The target is a Thoeris anti-defense 2-like domain-containing protein from unclassified Caudoviricetes.

Target sequence, whose residues carry no prefix: MTYNEVEKYLEMGEAVSRRSWKANEAVYLEPTTLLNPAHYPECLKAAGINSLLRVDRHLVRVTASNTVERFIPNFVERNENDWYVKSYTFEQNKALPEHNQAQEVA

Starting antibody Fv, numbered sequentially along the heavy (H:) and light (L:) chains: VH: EVQLVQSGAEVKKPGSSVKVSCKASGYNITDRSMHWVRQAPGQGLEWIGYIFAKYDYTKYAQKFQGRVTLTSDKSTSTAYMELSSLRSEDTAVYYCARDMQDFPAMDVWGQGTTVTVSS VL: DIQMTQSPSSLSASVGDRVTITCRASEHIRKSLSWYQQKPGKVPKLLIYNAFVLQEGVPSRFSGSGSGTDFTLTISSLQPEDVATYYCQHDYFGRPTFGQGTRLEIK

The predicted pose of the binder on its target:
Amino acid sequence: MTYNEVEKYLEMGEAVSRRSWKANEAVYLEPTTLLNPAHYPECLKAAGINSLLRVDRHLVRVTASNTVERFIPNFVERNENDWYVKSYTFEQNKALPEHNQAQEVA
Amino acid sequence: EVQLVQSGAEVKKPGSSVKVSCKASGYNITDRSMHWVRQAPGQGLEWIGYIFAKYDYTKYAQKFQGRVTLTSDKSTSTAYMELSSLRSEDTAVYYCARDMQDFPAMDVWGQGTTVTVSS
Amino acid sequence: DIQMTQSPSSLSASVGDRVTITCRASEHIRKSLSWYQQKPGKVPKLLIYNAFVLQEGVPSRFSGSGSGTDFTLTISSLQPEDVATYYCQHDYFGRPTFGQGTRLEIK
Repeated sequence: MTYNEVEKYLEMGEAVSRRSWKANEAVYLEPTTLLNPAHYPECLKAAGINSLLRVDRHLVRVTASNTVERFIPNFVERNENDWYVKSYTFEQNKALPEHNQAQEVA
Repeated sequence: EVQLVQSGAEVKKPGSSVKVSCKASGYNITDRSMHWVRQAPGQGLEWIGYIFAKYDYTKYAQKFQGRVTLTSDKSTSTAYMELSSLRSEDTAVYYCARDMQDFPAMDVWGQGTTVTVSS
Repeated sequence: DIQMTQSPSSLSASVGDRVTITCRASEHIRKSLSWYQQKPGKVPKLLIYNAFVLQEGVPSRFSGSGSGTDFTLTISSLQPEDVATYYCQHDYFGRPTFGQGTRLEIK
């Protein structure tokens, strides 16, 4: 599958990866959350910022070195077709409609 | 105003199927997931599954996998739940509920549809 | 699936009492937890989302707290109209699960 084909699975809460990546690597969509104003750092409180702050949903990559980072796919990653839904079993991936259409080489 | 209006009460025999509708108004049904939740008499809330019409994506609770089918018709703004092979323990009030897109919550609920399974 | 366990199962309290209901997740769900109120004969109503944020129109005597696995709904001063069953629910990465409910009554 291409990156564009796996985007909906990310939106639906699934983890995705590339077959070229290491076994522990994955991308997932971190959900939106609201920060508690009582726990803001003192620099924000001193600046008069005491409203609810929203951390928008964003992609996260679990790296090969067991770190997490914000994920923004580059041109190569967007156009490669070795993406799959990592949170699904092998059989679940084979059954996806996009898998059958995406088997042609990009 | 956002509203979810469900179809009327149903009385069914064991082994049959029921299809409950949930008509949405005040928003585009493709913008939010629709959950289905049931409540047996005197019991708590039980999640059945959801559908996201934008991607035609469904997810079901394991307990209902194989017996439930969630569909939607965006031309009529209606979601449907079909439950097959009915048993007496399927007697419940069935709710549709809209997902709060950015947060995991059900912000709008239908009025409920009573399904009674008896011989 | 993630199991949600509420405590207590039922509770009686007097008007004006501080009421605390707890909810425990079997796995870490960060703040992906909501609380619902269901009054007798009524449909469920969202009270709190993101563990601590009050839904619009909910009285300020309701509050939520917690993160990870342990969550609390608090009613600072119980009112007669708060007689209901309360449910917690997670929606962390996929399959929502409700707690079994806590029935709240007035003494």

All structures and binding effects here are computed, not measured, and may be mistaken.

## Round 1

We begin with H:Phe52Val and H:Asp102Ser, and predicted binding is reduced. In the starting design, H:Phe52 rests against Met12, while H:Asp102 touches Thr32 and forms a salt bridge with Arg54. The mutant cannot be placed reliably on the target. Losing the charge pair is a plausible cause, but either mutation could be responsible.

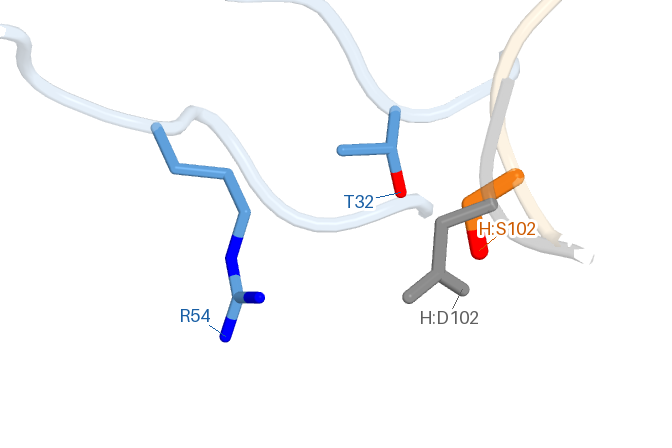
H:Asp102Ser beside Thr32 and Arg54, with the old side chain gray, the new one orange and target residues blue. The close-ups each come from a single predicted structure, whose polar contacts are dashed; a bond that most other predictions lack is treated as absent in the text.

## Round 2

With L:Tyr92Arg alone, the design is less likely to bind, by the model. This CDR-L3 tyrosine has no consistent contact with the target, and the arginine version yields no trustworthy complex, so the contacts offer no explanation. The starting design remains our baseline.

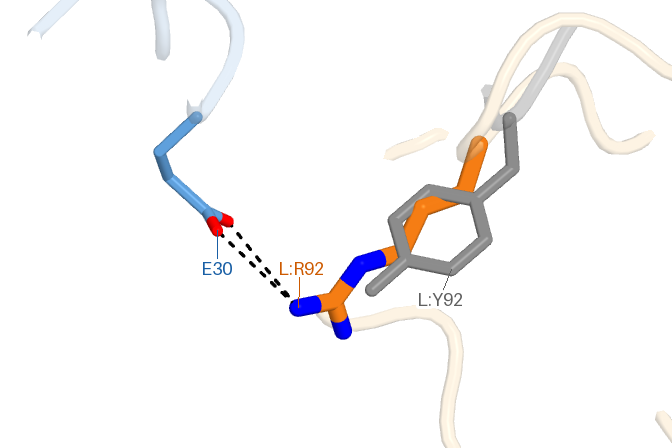
L:Tyr92Arg with the target's Glu30.

## Round 3

Next come H:Tyr57Met and L:Gly94His, and predicted binding is improved. In CDR-H2, methionine gives up the tyrosine's hydrogen bonds to Glu14 and Tyr88, but keeps Tyr9 and Met12 and reaches Lys8. Where glycine made no lasting contact, histidine hydrogen-bonds to the Glu11 backbone and lies against Met12 and Gly13. Closer coverage around Met12 may be the benefit. We carry both mutations forward.

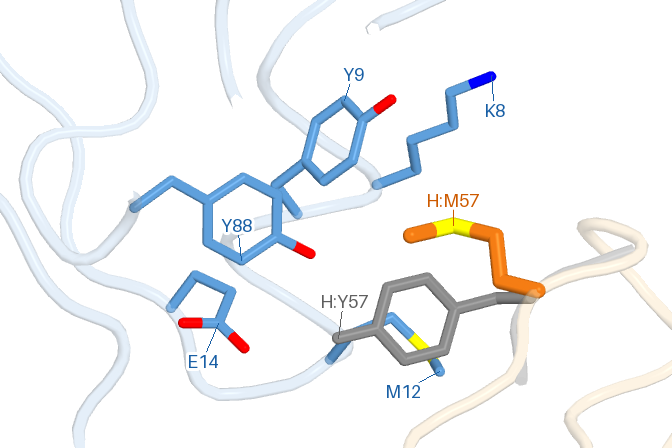
H:Tyr57Met among Lys8, Tyr9, Met12, Glu14 and Tyr88.

## Round 4

L:Lys31Gly with the reversion L:His94Gly leaves predicted binding essentially unchanged. The lysine only grazes the Thr33 to Asn36 loop, and neither glycine engages the target. Since the histidine's contacts vanish at little apparent cost, methionine may have mattered more in the previous round, although the second mutation here clouds that comparison. The baseline stays.

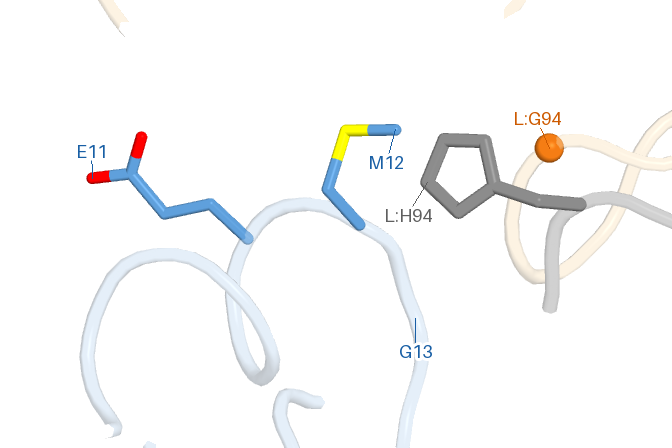
L:His94Gly near Glu11, Met12 and Gly13.

## Round 5

The pair H:Phe52Glu and H:Asp102Tyr is inferior by the score. The phenylalanine sits against Glu11 and Met12, and the aspartate pairs with Arg54; once they are replaced, no dependable binding geometry emerges. An acid near Glu11 could be repelled, and tyrosine cannot supply a salt bridge. As these same positions changed together in round 1, we cannot separate their effects.

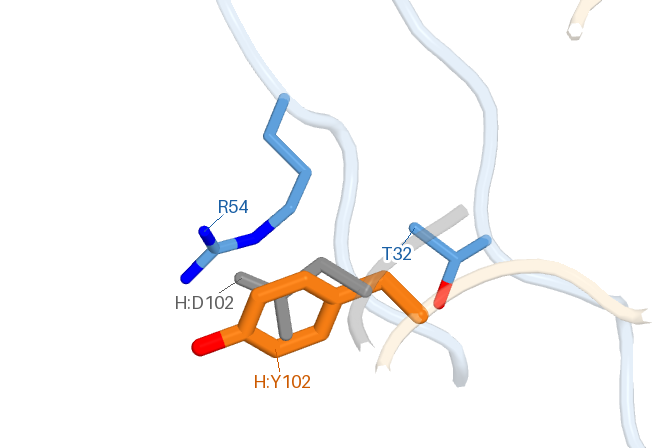
H:Asp102Tyr with Thr32 and Arg54.

## Round 6

L:Ser32Tyr and L:Leu33Phe, both in CDR-L1, make the design more likely to bind, by the model. Neither original residue holds the target. The new tyrosine hydrogen-bonds to Glu30 and the Pro31 backbone, and lays its ring against Pro31 and Thr33, while H:Phe103 withdraws from this loop.

L:Phe33 makes no regular contact, so tyrosine is the likelier contributor, though an indirect effect is possible. Both join the baseline.

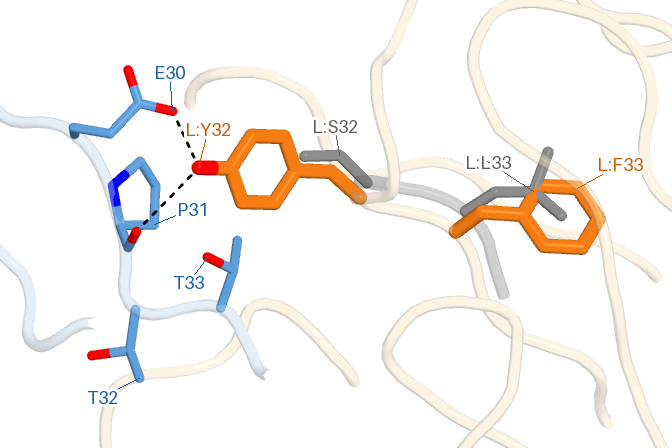
L:Ser32Tyr and L:Leu33Phe beside Glu30, Pro31, Thr32 and Thr33.

## Round 7

Predicted binding stays about level with H:Thr58Ala and L:His94Tyr. H:58 is peripheral with either side chain. Tyrosine at L:94 still covers Met12 and Gly13 but lacks the hydrogen bond to the Glu11 backbone. The binder shifts, and H:Lys54 gains a salt bridge to Glu11, perhaps in compensation. We keep neither mutation.

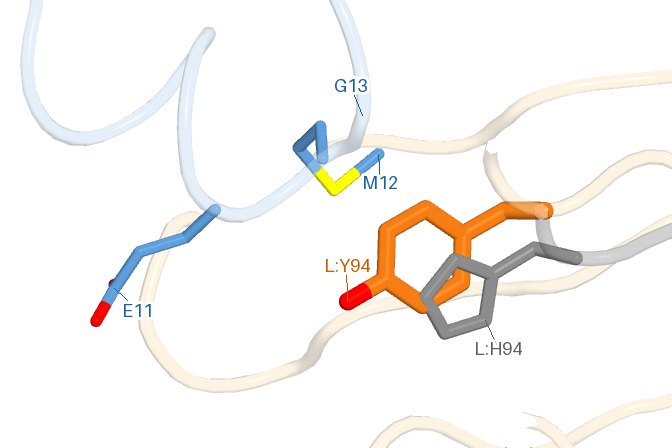
L:His94Tyr against Glu11, Met12 and Gly13.

## Round 8

Now we make L:Tyr32Asp and L:Phe52Gly, and predicted binding is greatly reduced. Aspartate merely brushes Pro31, losing the tyrosine's hydrogen bonds and probably sitting poorly near the acidic Glu30. Glycine abandons the phenylalanine's contacts with Leu34, Leu35, Asn36 and Leu52. The binder moves on the target, and either lost ring could account for much of the damage.

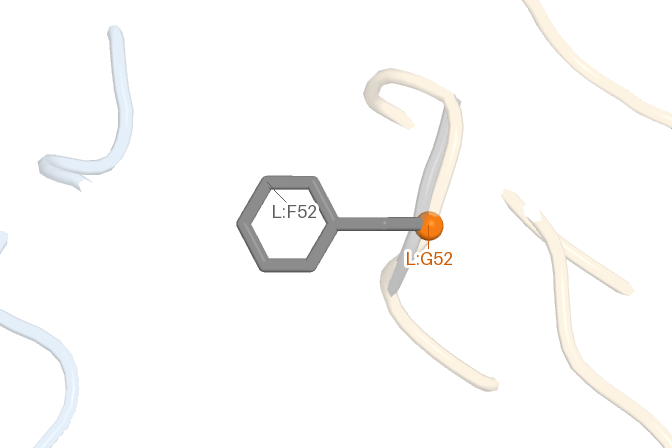
L:Phe52Gly, with the old binder laid onto the new pose and no target residue close enough to draw.

## Round 9

We return to L:Tyr92Arg, on the present baseline, and the result is superior by the score. Where tyrosine had no stable contact, arginine forms a salt bridge with Glu30 and leans on Pro31. L:Tyr32 also settles against Glu30.

This single mutation reduced predicted binding in round 2, so context matters. Perhaps the intervening changes hold the loop where arginine can meet the acid. It enters the baseline.

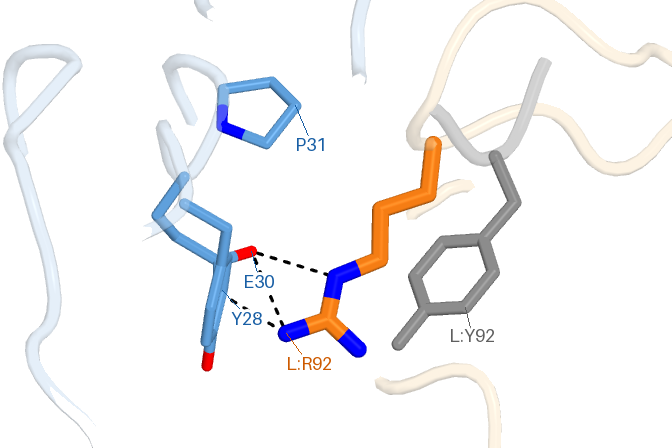
L:Tyr92Arg with Tyr28, Glu30 and Pro31.

## Round 10

H:Tyr55Gln plus H:Thr58Lys gives a design less likely to bind, by the model. The tyrosine lies along Lys8 and Glu11 and hydrogen-bonds to the latter, whereas glutamine scarcely reaches either. H:58 remains marginal, and H:Tyr50 and H:Phe52 lose Met12. The broad ring probably helps seat CDR-H2 on this helix, so we leave the baseline alone.

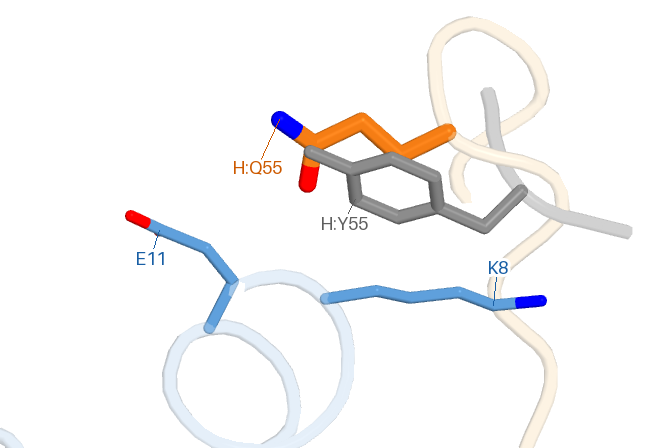
H:Tyr55Gln next to Lys8 and Glu11.

## Round 11

Predicted binding is reduced by L:Tyr32Ile together with L:Asn50Ile. Isoleucine has no polar side-chain group, so it can replace neither the tyrosine's hydrogen bonds to Glu30 and Pro31 nor the asparagine's to Thr33 and the Leu34 backbone. Both isoleucines only skim the surface, and L:Arg92 loses its salt bridge. This loop appears to need more than hydrophobic bulk.

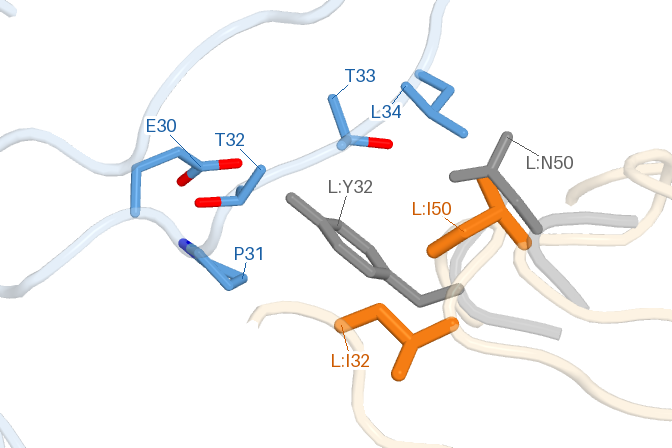
L:Tyr32Ile and L:Asn50Ile along Glu30, Pro31, Thr32, Thr33 and Leu34.

## Round 12

The combination of H:Met57Glu and L:Arg92Trp is far inferior by the score. Glutamate gains a salt bridge to Lys8, but loses Tyr9 and approaches the like-charged Glu98, while several heavy-chain neighbours release Met12. Tryptophan retains neither the arginine's Glu30 salt bridge nor its Pro31 contact. The new charge pair apparently cannot repay these combined losses.

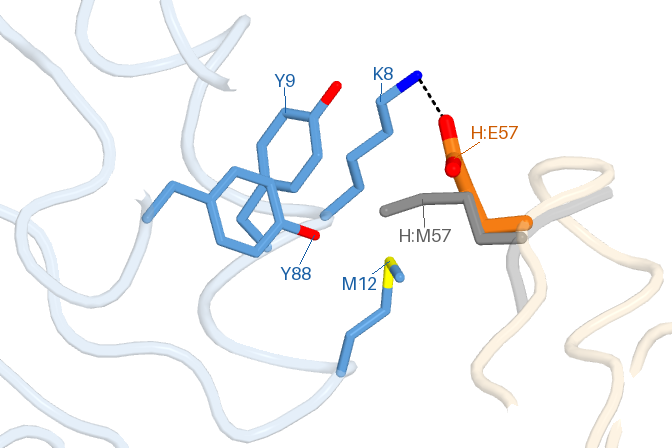
H:Met57Glu among Lys8, Tyr9, Met12 and Tyr88.

## Round 13

With H:Phe52Ala and L:Lys31Asp, predicted binding is improved. Alanine keeps only a faint touch on Met12, L:31 stays at the fringe of the Leu34 loop, and H:Tyr55 loses its hydrogen bond to Glu11. These contacts do not explain the gain.

Evidently H:52 need not be aromatic here, which points, tentatively, toward the loss of H:Asp102 in rounds 1 and 5. Both mutations are carried forward.

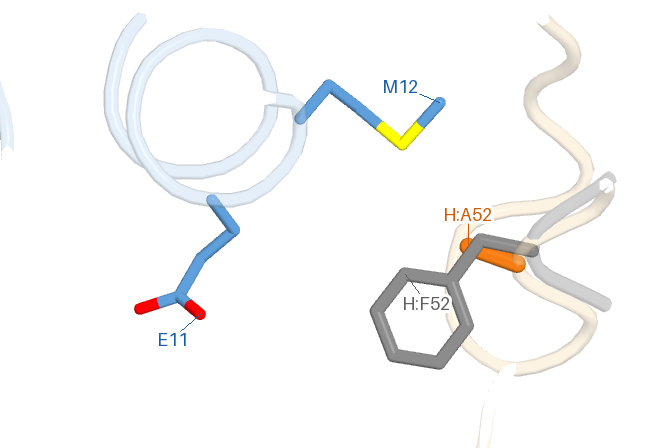
H:Phe52Ala near Glu11 and Met12.

## Round 14

L:Tyr32Asn and L:Val53Leu leave the design much less likely to bind, by the model. Asparagine is polar but short, and hardly reaches Glu30, Pro31 or Thr33, all of which tyrosine holds. Leucine keeps the valine's contact with Leu34 and adds Leu52. Yet the binder shifts and H:Pro104 leaves Pro31, suggesting that the lost tyrosine outweighs any extra hydrophobic contact.

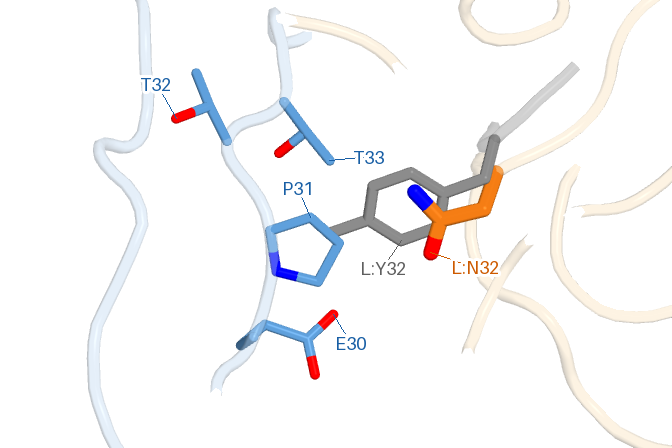
L:Tyr32Asn facing Glu30, Pro31, Thr32 and Thr33.

## Round 15

Reverting with H:Met57Tyr while adding H:Pro104Asp sharply reduces predicted binding. Tyrosine recovers its hydrogen bond to Glu14 but lacks the methionine's Lys8 contact. In CDR-H3, proline nestles against Pro31 and aspartate does not. The complex rearranges, and L:Arg92 also lets go of Pro31. Removing the rigid proline may reshape the loop, though the reversion could share the blame.

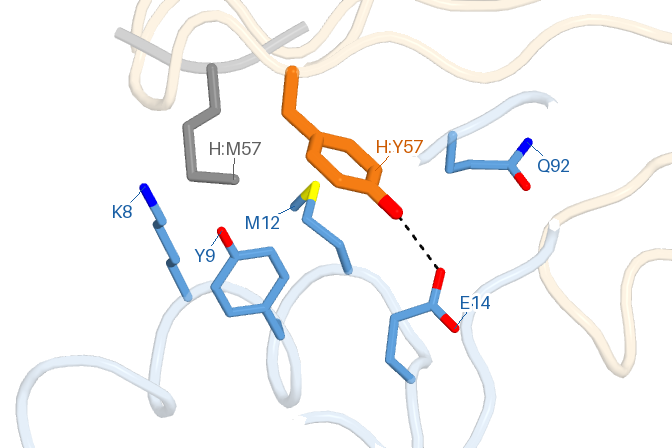
H:Met57Tyr with Lys8, Tyr9, Met12, Glu14 and Gln92.

## Round 16

H:Met57Asp paired with L:Tyr32His proves far inferior by the score. Like glutamate before it, aspartate forms a salt bridge with Lys8 and forfeits Tyr9. Histidine preserves the Glu30 hydrogen bond and some Pro31 contact, but misses Thr33 and the Pro31 backbone. Each seems only a partial substitute, and the baseline holds.

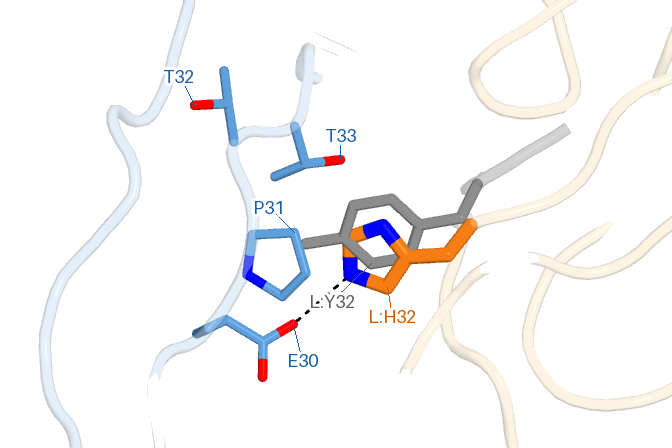
L:Tyr32His beside Glu30, Pro31, Thr32 and Thr33.

## Round 17

After H:Tyr50Val and L:Phe52Leu, predicted binding is roughly unchanged. Valine has only a slight hold on Met12, where tyrosine sat firmly. Leucine retains Asn36 and Leu52 while giving up Leu34, Leu35 and Pro37. Smaller hydrophobic residues seem tolerable at both positions, but bring no advantage and are not kept.

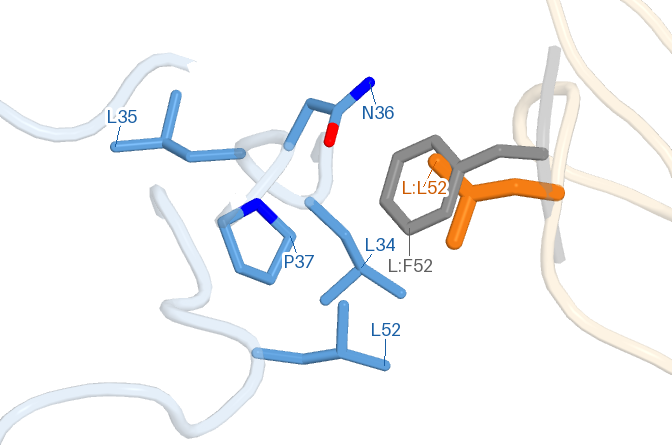
L:Phe52Leu with Leu34, Leu35, Asn36, Pro37 and Leu52.

## The resulting design

The best design is the baseline from round 13, combining H:Phe52Ala, H:Tyr57Met, L:Lys31Asp, L:Ser32Tyr, L:Leu33Phe, L:Tyr92Arg and L:Gly94His. It is far more likely to bind than the start, by the model, although confidence in its interface is only moderate.

Its sequence: VH: EVQLVQSGAEVKKPGSSVKVSCKASGYNITDRSMHWVRQAPGQGLEWIGYIAAKYDMTKYAQKFQGRVTLTSDKSTSTAYMELSSLRSEDTAVYYCARDMQDFPAMDVWGQGTTVTVSS VL: DIQMTQSPSSLSASVGDRVTITCRASEHIRDYFSWYQQKPGKVPKLLIYNAFVLQEGVPSRFSGSGSGTDFTLTISSLQPEDVATYYCQHDRFHRPTFGQGTRLEIK

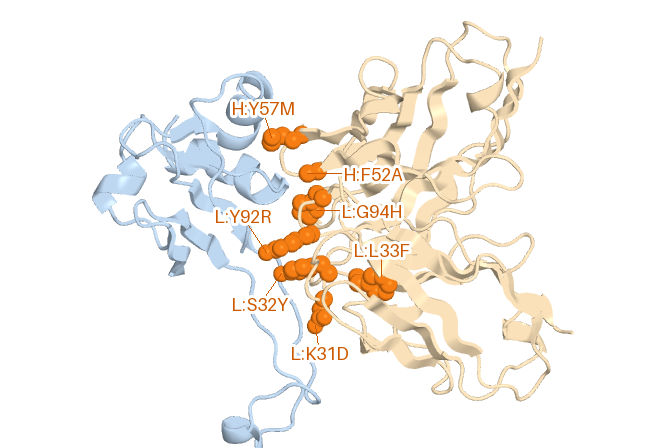
The whole final complex, with the target pale blue, the binder pale orange and side chains that differ from the start as orange spheres.

So what does this target want? Around Glu30, Pro31 and Thr33, the predictions favor a long aromatic that can hydrogen-bond: tyrosine at L:32. Every replacement tried once it was in place fares worse, though always alongside another mutation. They also favor arginine at L:92 to pair with Glu30, once the surrounding interface supports it, and keeping H:Pro104 against Pro31.

On the helix bearing Lys8, Tyr9 and Met12, the predictions favor flexible, nonpolar methionine at H:57, with the ring of H:Tyr55 nearby. Elsewhere, they favor retaining an acid at H:102 for Arg54, hydrogen-bonding asparagine at L:50, and a sizeable hydrophobic residue at L:52. H:50 and L:94 appear more forgiving, and alanine suffices at H:52.

The changes to avoid, on these predictions, are shortening L:Tyr32, stripping the polar groups that meet the Glu30 to Leu34 loop, and placing an acid at H:57, where a salt bridge to Lys8 comes at the expense of Tyr9.